Biochemist: The target is a bacterial helix-turn-helix regulator of the LysR family: MDRFDALQAFARVVEAGSFTKAAQTLHISKTTVAQLIQQLEARLRVKLLNRTTRQVKLTADGAAYYARIARLLADPEEADASLSSASAKQISTQIGSTLSG

The starting nanobody, numbered sequentially along its chain, is: QVQLVESGGGLVQAGGSLKVSCAASGRTSSTIAMAWFRQAPGKEREFVSGIWWSGRAYYADSVKGRFTISRDNTKNTVSLQMDSLKPEDTAVYYCAALEFDIGGITNPSAFSYWGQGTQVTVSS

Folding the sequences together gives this model.
């Protein structure tokens, strides 16, 4: 399971506002997008998204996490090299201290 | 909370250029995007351009190729460079910040924080 795929799935859902649209962009199933995000939440031990009724929304932790990883995802070649098997938590800490300025 | 302050509006001749900027301050760590909306007299507020913190930019069809949105993370500032301006671009331009409503960058109801607006007037 590639941790970078889970970060990409999360970011695409945030930007597209839809699991279906994110799945289309990533060329994977909606079920796979949901599984990647669930696995990411389990590793981080936080909820990133709330699915309460008609709509999916970010949690406060989800918004903060997106803001921390967002620049990294904008440069996918460097991100791929640094995130292949690496801990997303450690990269989030580095990005967070740079951005909180 | 987040405070947004626009600057750079003014009067310009058709075909000219103008840059508006928006500075964000306060608790900005959970914002995920910023956007520009505009409202002309007698019209509804409409989306102009937005940028996610990933750097992904989005533009209304009416401004594609003429407007460029950019972000300076070190200053928490988002700018809109407006080139080839037309009289129909005349409006109050509002900066807005998005927190929790995913996919809401074009929907004014999704935005929690708004600036006061800056007037852009394009004369023919």
């Amino acid at each position: 399971m590639d941790r970078f795929d889970a970060l990409q799935a999360f970011a695409r859902v945030v930007e597209a506002g839809s699991f279906t649209k994110a799945a289309q962009t990533l060329h994977i199933s909606k079920t796979t997008v949901a599984q990647l995000i669930q696995q990411l939440e389990a590793r981080l031990r936080v909820k990133l998204l709330n699915r309460t009724t008609r709509q999916v929304k970010l949690t406060a932790d989800g918004a903060a996490y997106y803001a921390r990883i967002a620049r990294l995802l904008a440069d996918p070649e460097e991100a791929d090299a640094s995130l292949s098997s690496a801990s997303a938590k450690q990269i989030s800490t580095q990005i967070g201290s740079t951005l909180s300025g | 909370q987040v405070q947004l302050v626009e600057s750079g509006g003014g009067l310009v001749q058709a075909g000219g250029s103008l840059k508006v900027s928006c500075a964000a301050s306060g608790r900005t760590s959970s914002t995920i995007a910023m956007a520009w909306f505009r409202q002309a007299p007698g019209k509804e507020r409409e989306f102009v351009s937005g940028i996610w913190w990933s750097g992904r930019a989005y533009y209304a069809d009416s401004v594609k190729g003429r407007f460029t949105i950019s972000r300076d993370n070190t200053k928490n500032t988002v700018s809109l460079q407006m080139d080839s301006l037309k009289p129909e671009d005349t409006a109050v331009y509002y900066c807005a910040a998005l927190e929790f409503d995913i996919g809401g960058i074009t929907n004014p109801s999704a935005f929690s924080y708004w600036g006061q607006g800056t007037q852009v007037t394009v004369s023919s």

Where do they meet?

Structural biologist: The nanobody's three binding loops, the CDRs, cover the target's helix around Val14 and Glu15, its strand at Val56 to Leu58, and an alanine-rich helix carrying Tyr66. All structures and binding effects here are computed and have not been tested experimentally.

Biochemist: What does the nanobody mutation S54P do in CDR2?

Structural biologist: Predicted binding is about the same, so the starting design remains the parent sequence. Ser54 hydrogen-bonds to the target's Glu15 and Tyr66. Proline has no hydroxyl but rests against Tyr66 and Ala70, which may compensate.

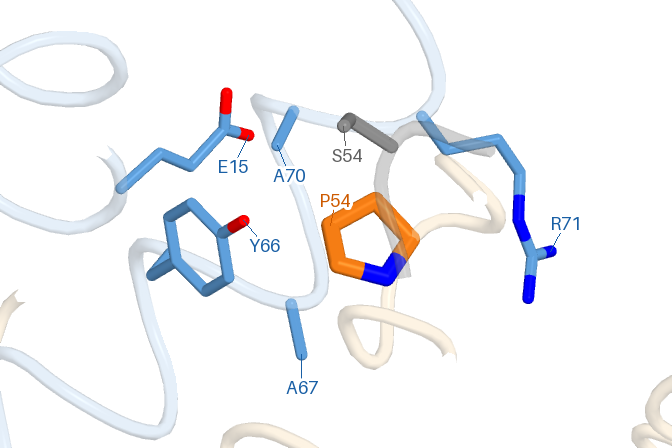
S54P near target Glu15, Tyr66 and Ala70, with the old side chain gray, the new one orange and target residues blue. Each close-up shows one of several predicted models, with close polar atoms joined by dashes; the text goes by what most predictions agree on, which may be fewer bonds.

Biochemist: And S54F?

Structural biologist: That is a poorer predicted binder and is dropped. No reliable pose emerges. Phenylalanine gives up serine's hydrogen bonds, as proline does, but its bulk may also crowd the site.

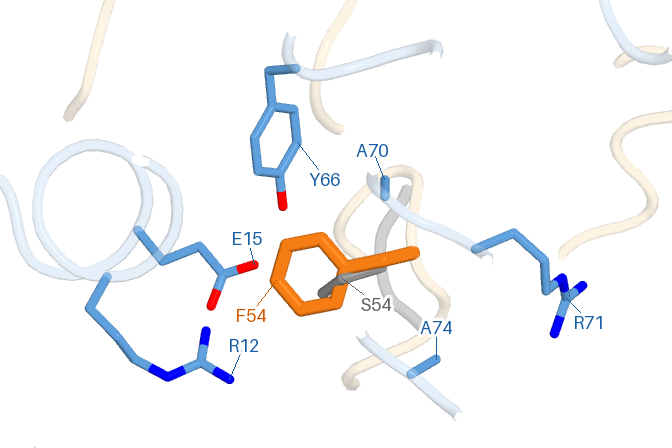
S54F overlaid on the parent's pose, near target Glu15, Tyr66 and Ala70.

Biochemist: How does S29I fare in CDR1?

Structural biologist: It makes a far poorer predicted binder, so serine stays. Ser29 only grazes the target's Ala64 and Ala67, and the variant cannot be placed with confidence. Such faint contacts don't explain the loss.

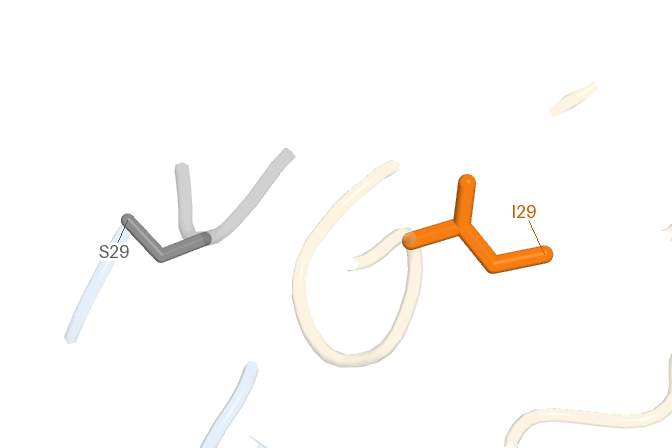
S29I overlaid on the parent's pose, with no target residue close enough to draw.

Biochemist: What about D101E in CDR3?

Structural biologist: This is a better predicted binder and becomes the parent sequence. Asp101 just brushes the target's Lys57. Glutamate carries the same negative charge with more reach, but makes no consistent target contact here, so the cause is unclear.

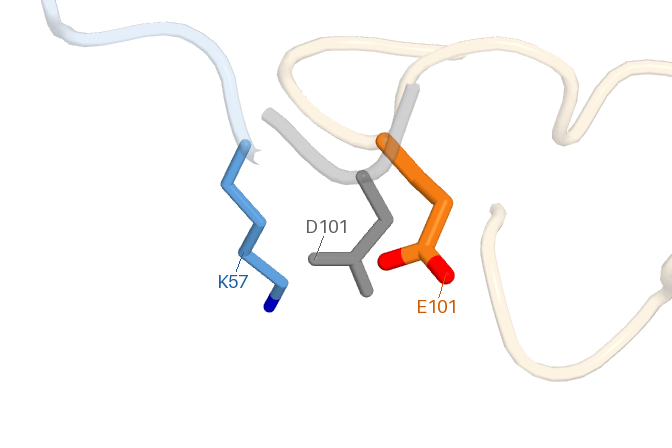
D101E beside target Lys57.

Biochemist: What happens with S54T?

Structural biologist: The result is a better predicted binder, and it is carried forward. Threonine keeps serine's hydrogen bond to the target's Glu15 while packing against Glu15, Tyr66, Ala70 and Leu73. Its extra methyl group probably fills space between the helices without sacrificing the hydroxyl.

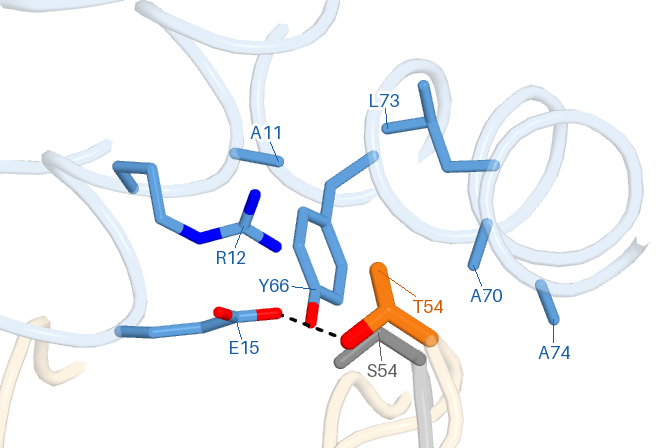
S54T among target Glu15, Tyr66, Ala70 and Leu73.

Biochemist: And I102T, in CDR3?

Structural biologist: A far poorer predicted binder, which is discarded. Ile102 nestles against the target's Val14, Gly17, Val56 and Leu58, whereas the variant has no dependable pose. Threonine is likely too small and polar for that hydrophobic patch.

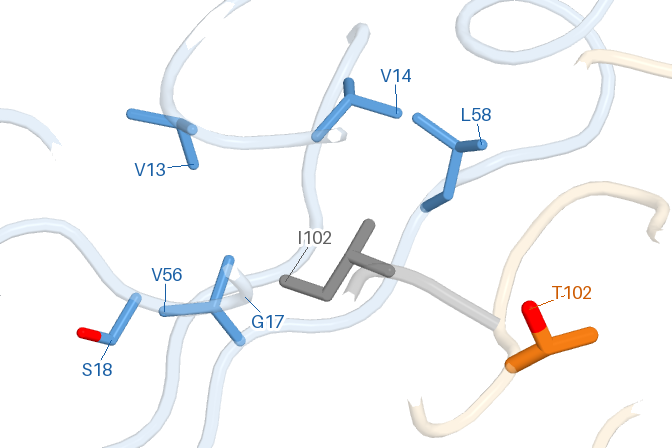
I102T overlaid on the parent's pose, near target Val14, Gly17, Val56 and Leu58.

Biochemist: What does the round with S29E show?

Structural biologist: It is neither a better nor a poorer predicted binder, and the parent sequence stands. Like serine, glutamate only skims the target's Ala64 and Ala67. Since this larger residue is tolerated, size alone is unlikely to account for the isoleucine result.

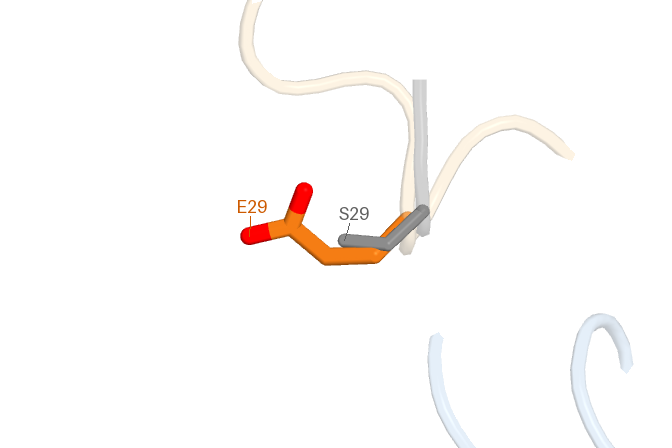
S29E, with no target residue close enough to draw.

Biochemist: How about T54R?

Structural biologist: Arginine gives a far poorer predicted binder, so threonine stays. Arg54 forms a salt bridge with the target's Glu15 and touches Ala11, Ala70 and Leu73, but brings its positive charge near Arg12. Threonine's contact with Tyr66 disappears, as does the packing of the nanobody's Trp53 on target Ala67. Repulsion and bulk plausibly outweigh the salt bridge.

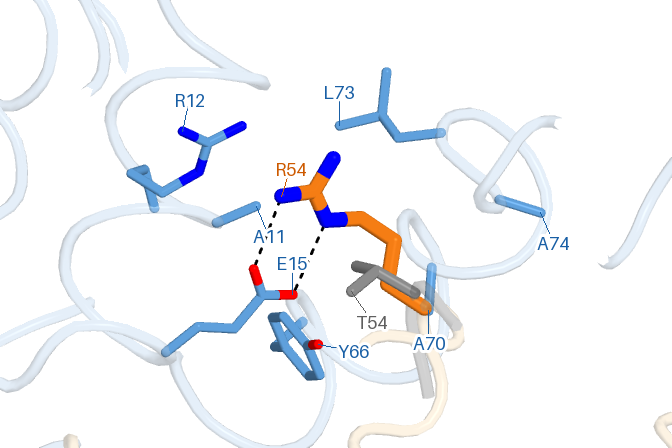
T54R near target Arg12, Glu15, Tyr66 and Leu73.

Biochemist: What comes of S30F in CDR1?

Structural biologist: Predicted binding is essentially unchanged, and the mutation is not kept. Ser30 lightly touches the target's Ala63, while phenylalanine lies across Ala60, Ala63 and Ala64. A nonpolar ring suits those alanines, yet the added contact brings no evident gain.

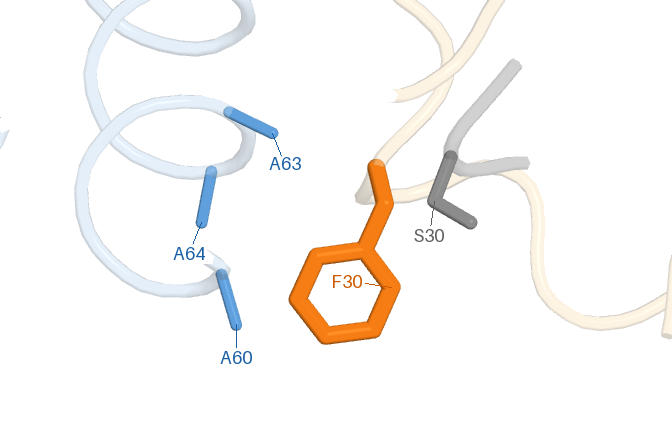
S30F beside target Ala60, Ala63 and Ala64.

Biochemist: And G103S, in CDR3?

Structural biologist: The variant is a far poorer predicted binder and is set aside. Gly103 makes a backbone-to-backbone hydrogen bond with the target's Val14, and with serine the pose is uncertain. That close approach may need glycine's flexibility or its lack of a side chain.

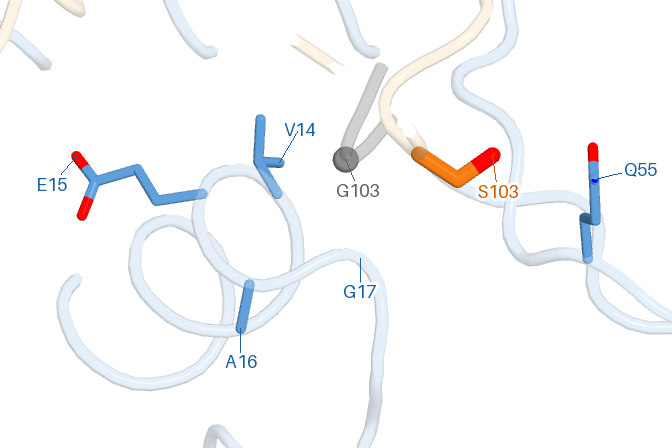
G103S near target Val14, Glu15 and Gly17.

Biochemist: What is the effect of S30E?

Structural biologist: It yields a far poorer predicted binder, leaving Ser30 in place. Where serine brushes the target's Ala63, glutamate brushes Ala60, Ala63 and Ala64. Phenylalanine fits there, so the likelier problem is a charge beside a nonpolar surface with nothing to pair with.

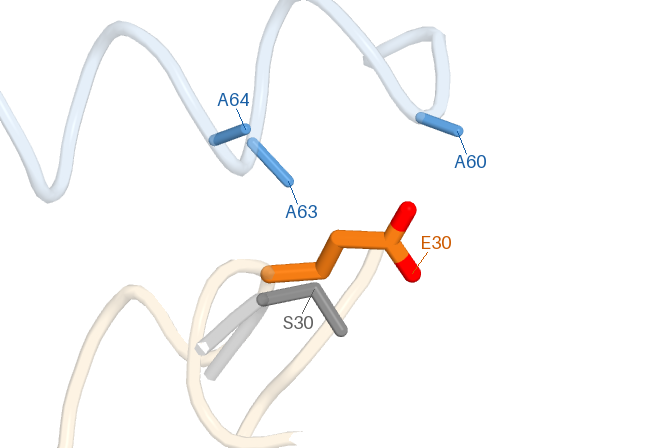
S30E beside target Ala60, Ala63 and Ala64.

Biochemist: How does I32T do in CDR1?

Structural biologist: It is a better predicted binder and takes over as the parent sequence. Ile32 contacts the target's Leu58, Ala63 and Tyr66, and threonine keeps only the latter two. Meanwhile, the nanobody's Ser30 settles against target Ala63 and Ala64, and its Glu101 against Lys57. The smaller side chain may let the loops seat more closely.

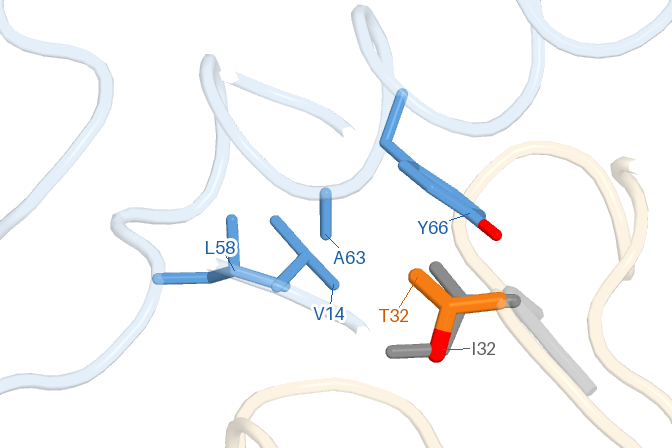
I32T near target Leu58, Ala63 and Tyr66.

Biochemist: What about I102L?

Structural biologist: Leucine makes a far poorer predicted binder and is not adopted. Ile102 now touches the target's Lys57 as well as Val14, Gly17, Val56 and Leu58, but the variant finds no convincing pose. Leucine is the same size and similarly hydrophobic, so isoleucine's branching pattern seems to matter.

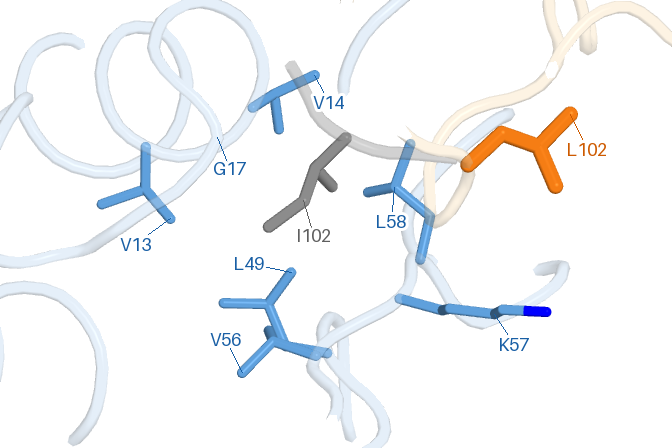
I102L overlaid on the parent's pose, near target Val14, Val56 and Leu58.

Biochemist: And E101D, restoring the original residue?

Structural biologist: That is a far poorer predicted binder, so glutamate stays. In this parent sequence, Glu101 packs against the target's Lys57 and forms a salt bridge with it. With aspartate, the pose is unreliable, perhaps because the shorter side chain cannot reach as well. The starting design accommodates aspartate, so its cost appears to depend on the other mutations.

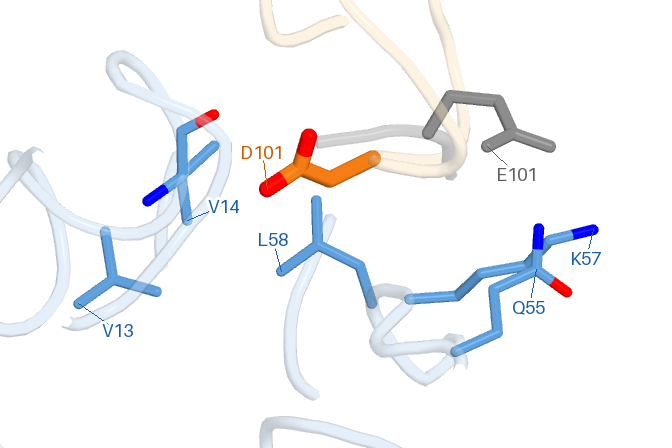
E101D overlaid on the parent's pose, near target Lys57.

Biochemist: What does W52H do in CDR2?

Structural biologist: It produces a far poorer predicted binder and is dropped. Trp52 lies against the target's Val14, Glu15 and Tyr66, while the histidine variant has no trustworthy placement. A smaller, more polar ring presumably cannot cover the same surface.

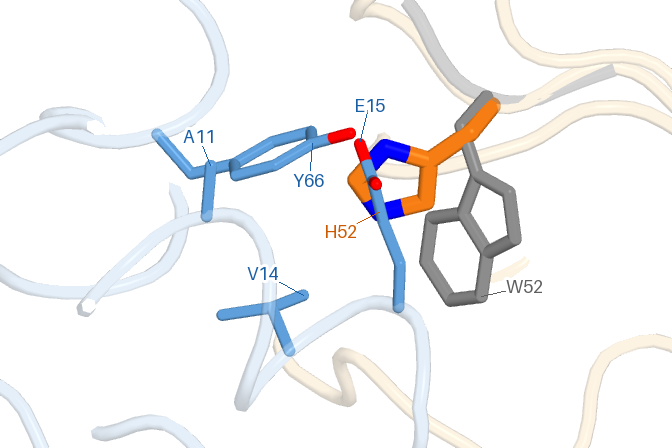
W52H overlaid on the parent's pose, near target Val14, Glu15 and Tyr66.

Biochemist: And G103N?

Structural biologist: Asparagine gives a far poorer predicted binder, so the parent sequence is retained. Glycine's backbone hydrogen bond to the target's Val14 gives way to an uncertain pose. Together with serine, this suggests that the position has little tolerance for a side chain.

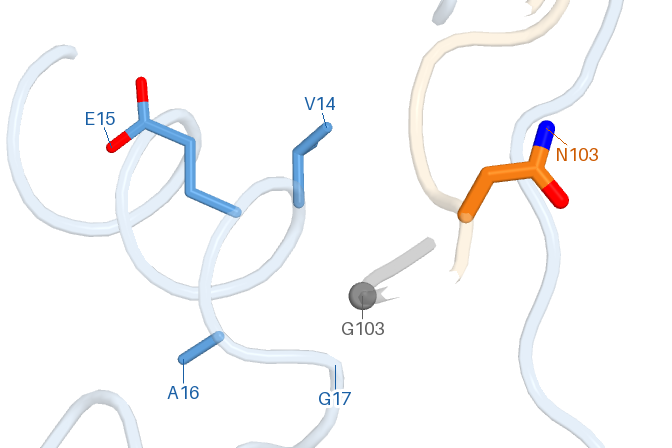
G103N overlaid on the parent's pose, near target Val14, Glu15 and Gly17.

Biochemist: Which design is best overall?

Structural biologist: The one combining I32T, S54T and D101E is a far better predicted binder than the start, though confidence in its interface is only moderate. Its sequence is: QVQLVESGGGLVQAGGSLKVSCAASGRTSSTTAMAWFRQAPGKEREFVSGIWWTGRAYYADSVKGRFTISRDNTKNTVSLQMDSLKPEDTAVYYCAALEFEIGGITNPSAFSYWGQGTQVTVSS

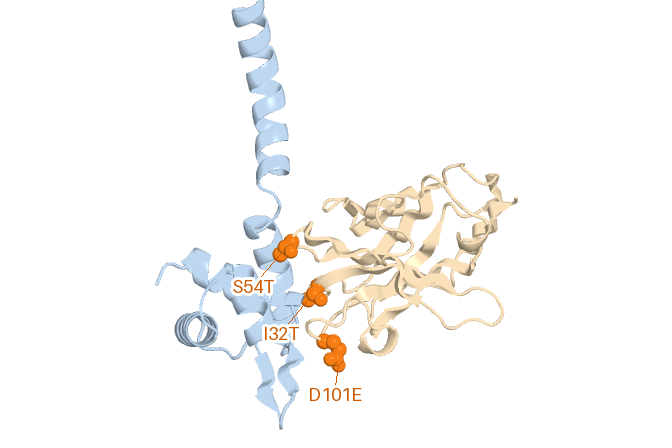
The whole final complex, with the target pale blue, the nanobody pale orange and the mutated side chains as orange spheres.

Biochemist: So what does this target want from a binder?

Structural biologist: In CDR3, the predictions favor Ile102 on the target's hydrophobic patch of Val14, Val56 and Leu58, flanked by Glu101 reaching Lys57 and Gly103 bonding to the Val14 backbone. In CDR2, they favor the broad ring of Trp52 and a compact Thr54 that both bonds to target Glu15 and packs near Tyr66. In CDR1, they prefer threonine to isoleucine at position 32.

The modeled interface also uses the nanobody's Trp53 on target Ala67, Arg56 paired with Glu15, and Phe100 bonded to the Leu58 backbone, though no mutation probes them.

On the nanobody, the predictions argue against bulky residues at 54, isoleucine at 29, glutamate at 30 and replacing Gly103. They also disfavor histidine at 52, aspartate at 101, and leucine or threonine at 102, so even a chemically similar residue may lack the shape or reach this surface needs.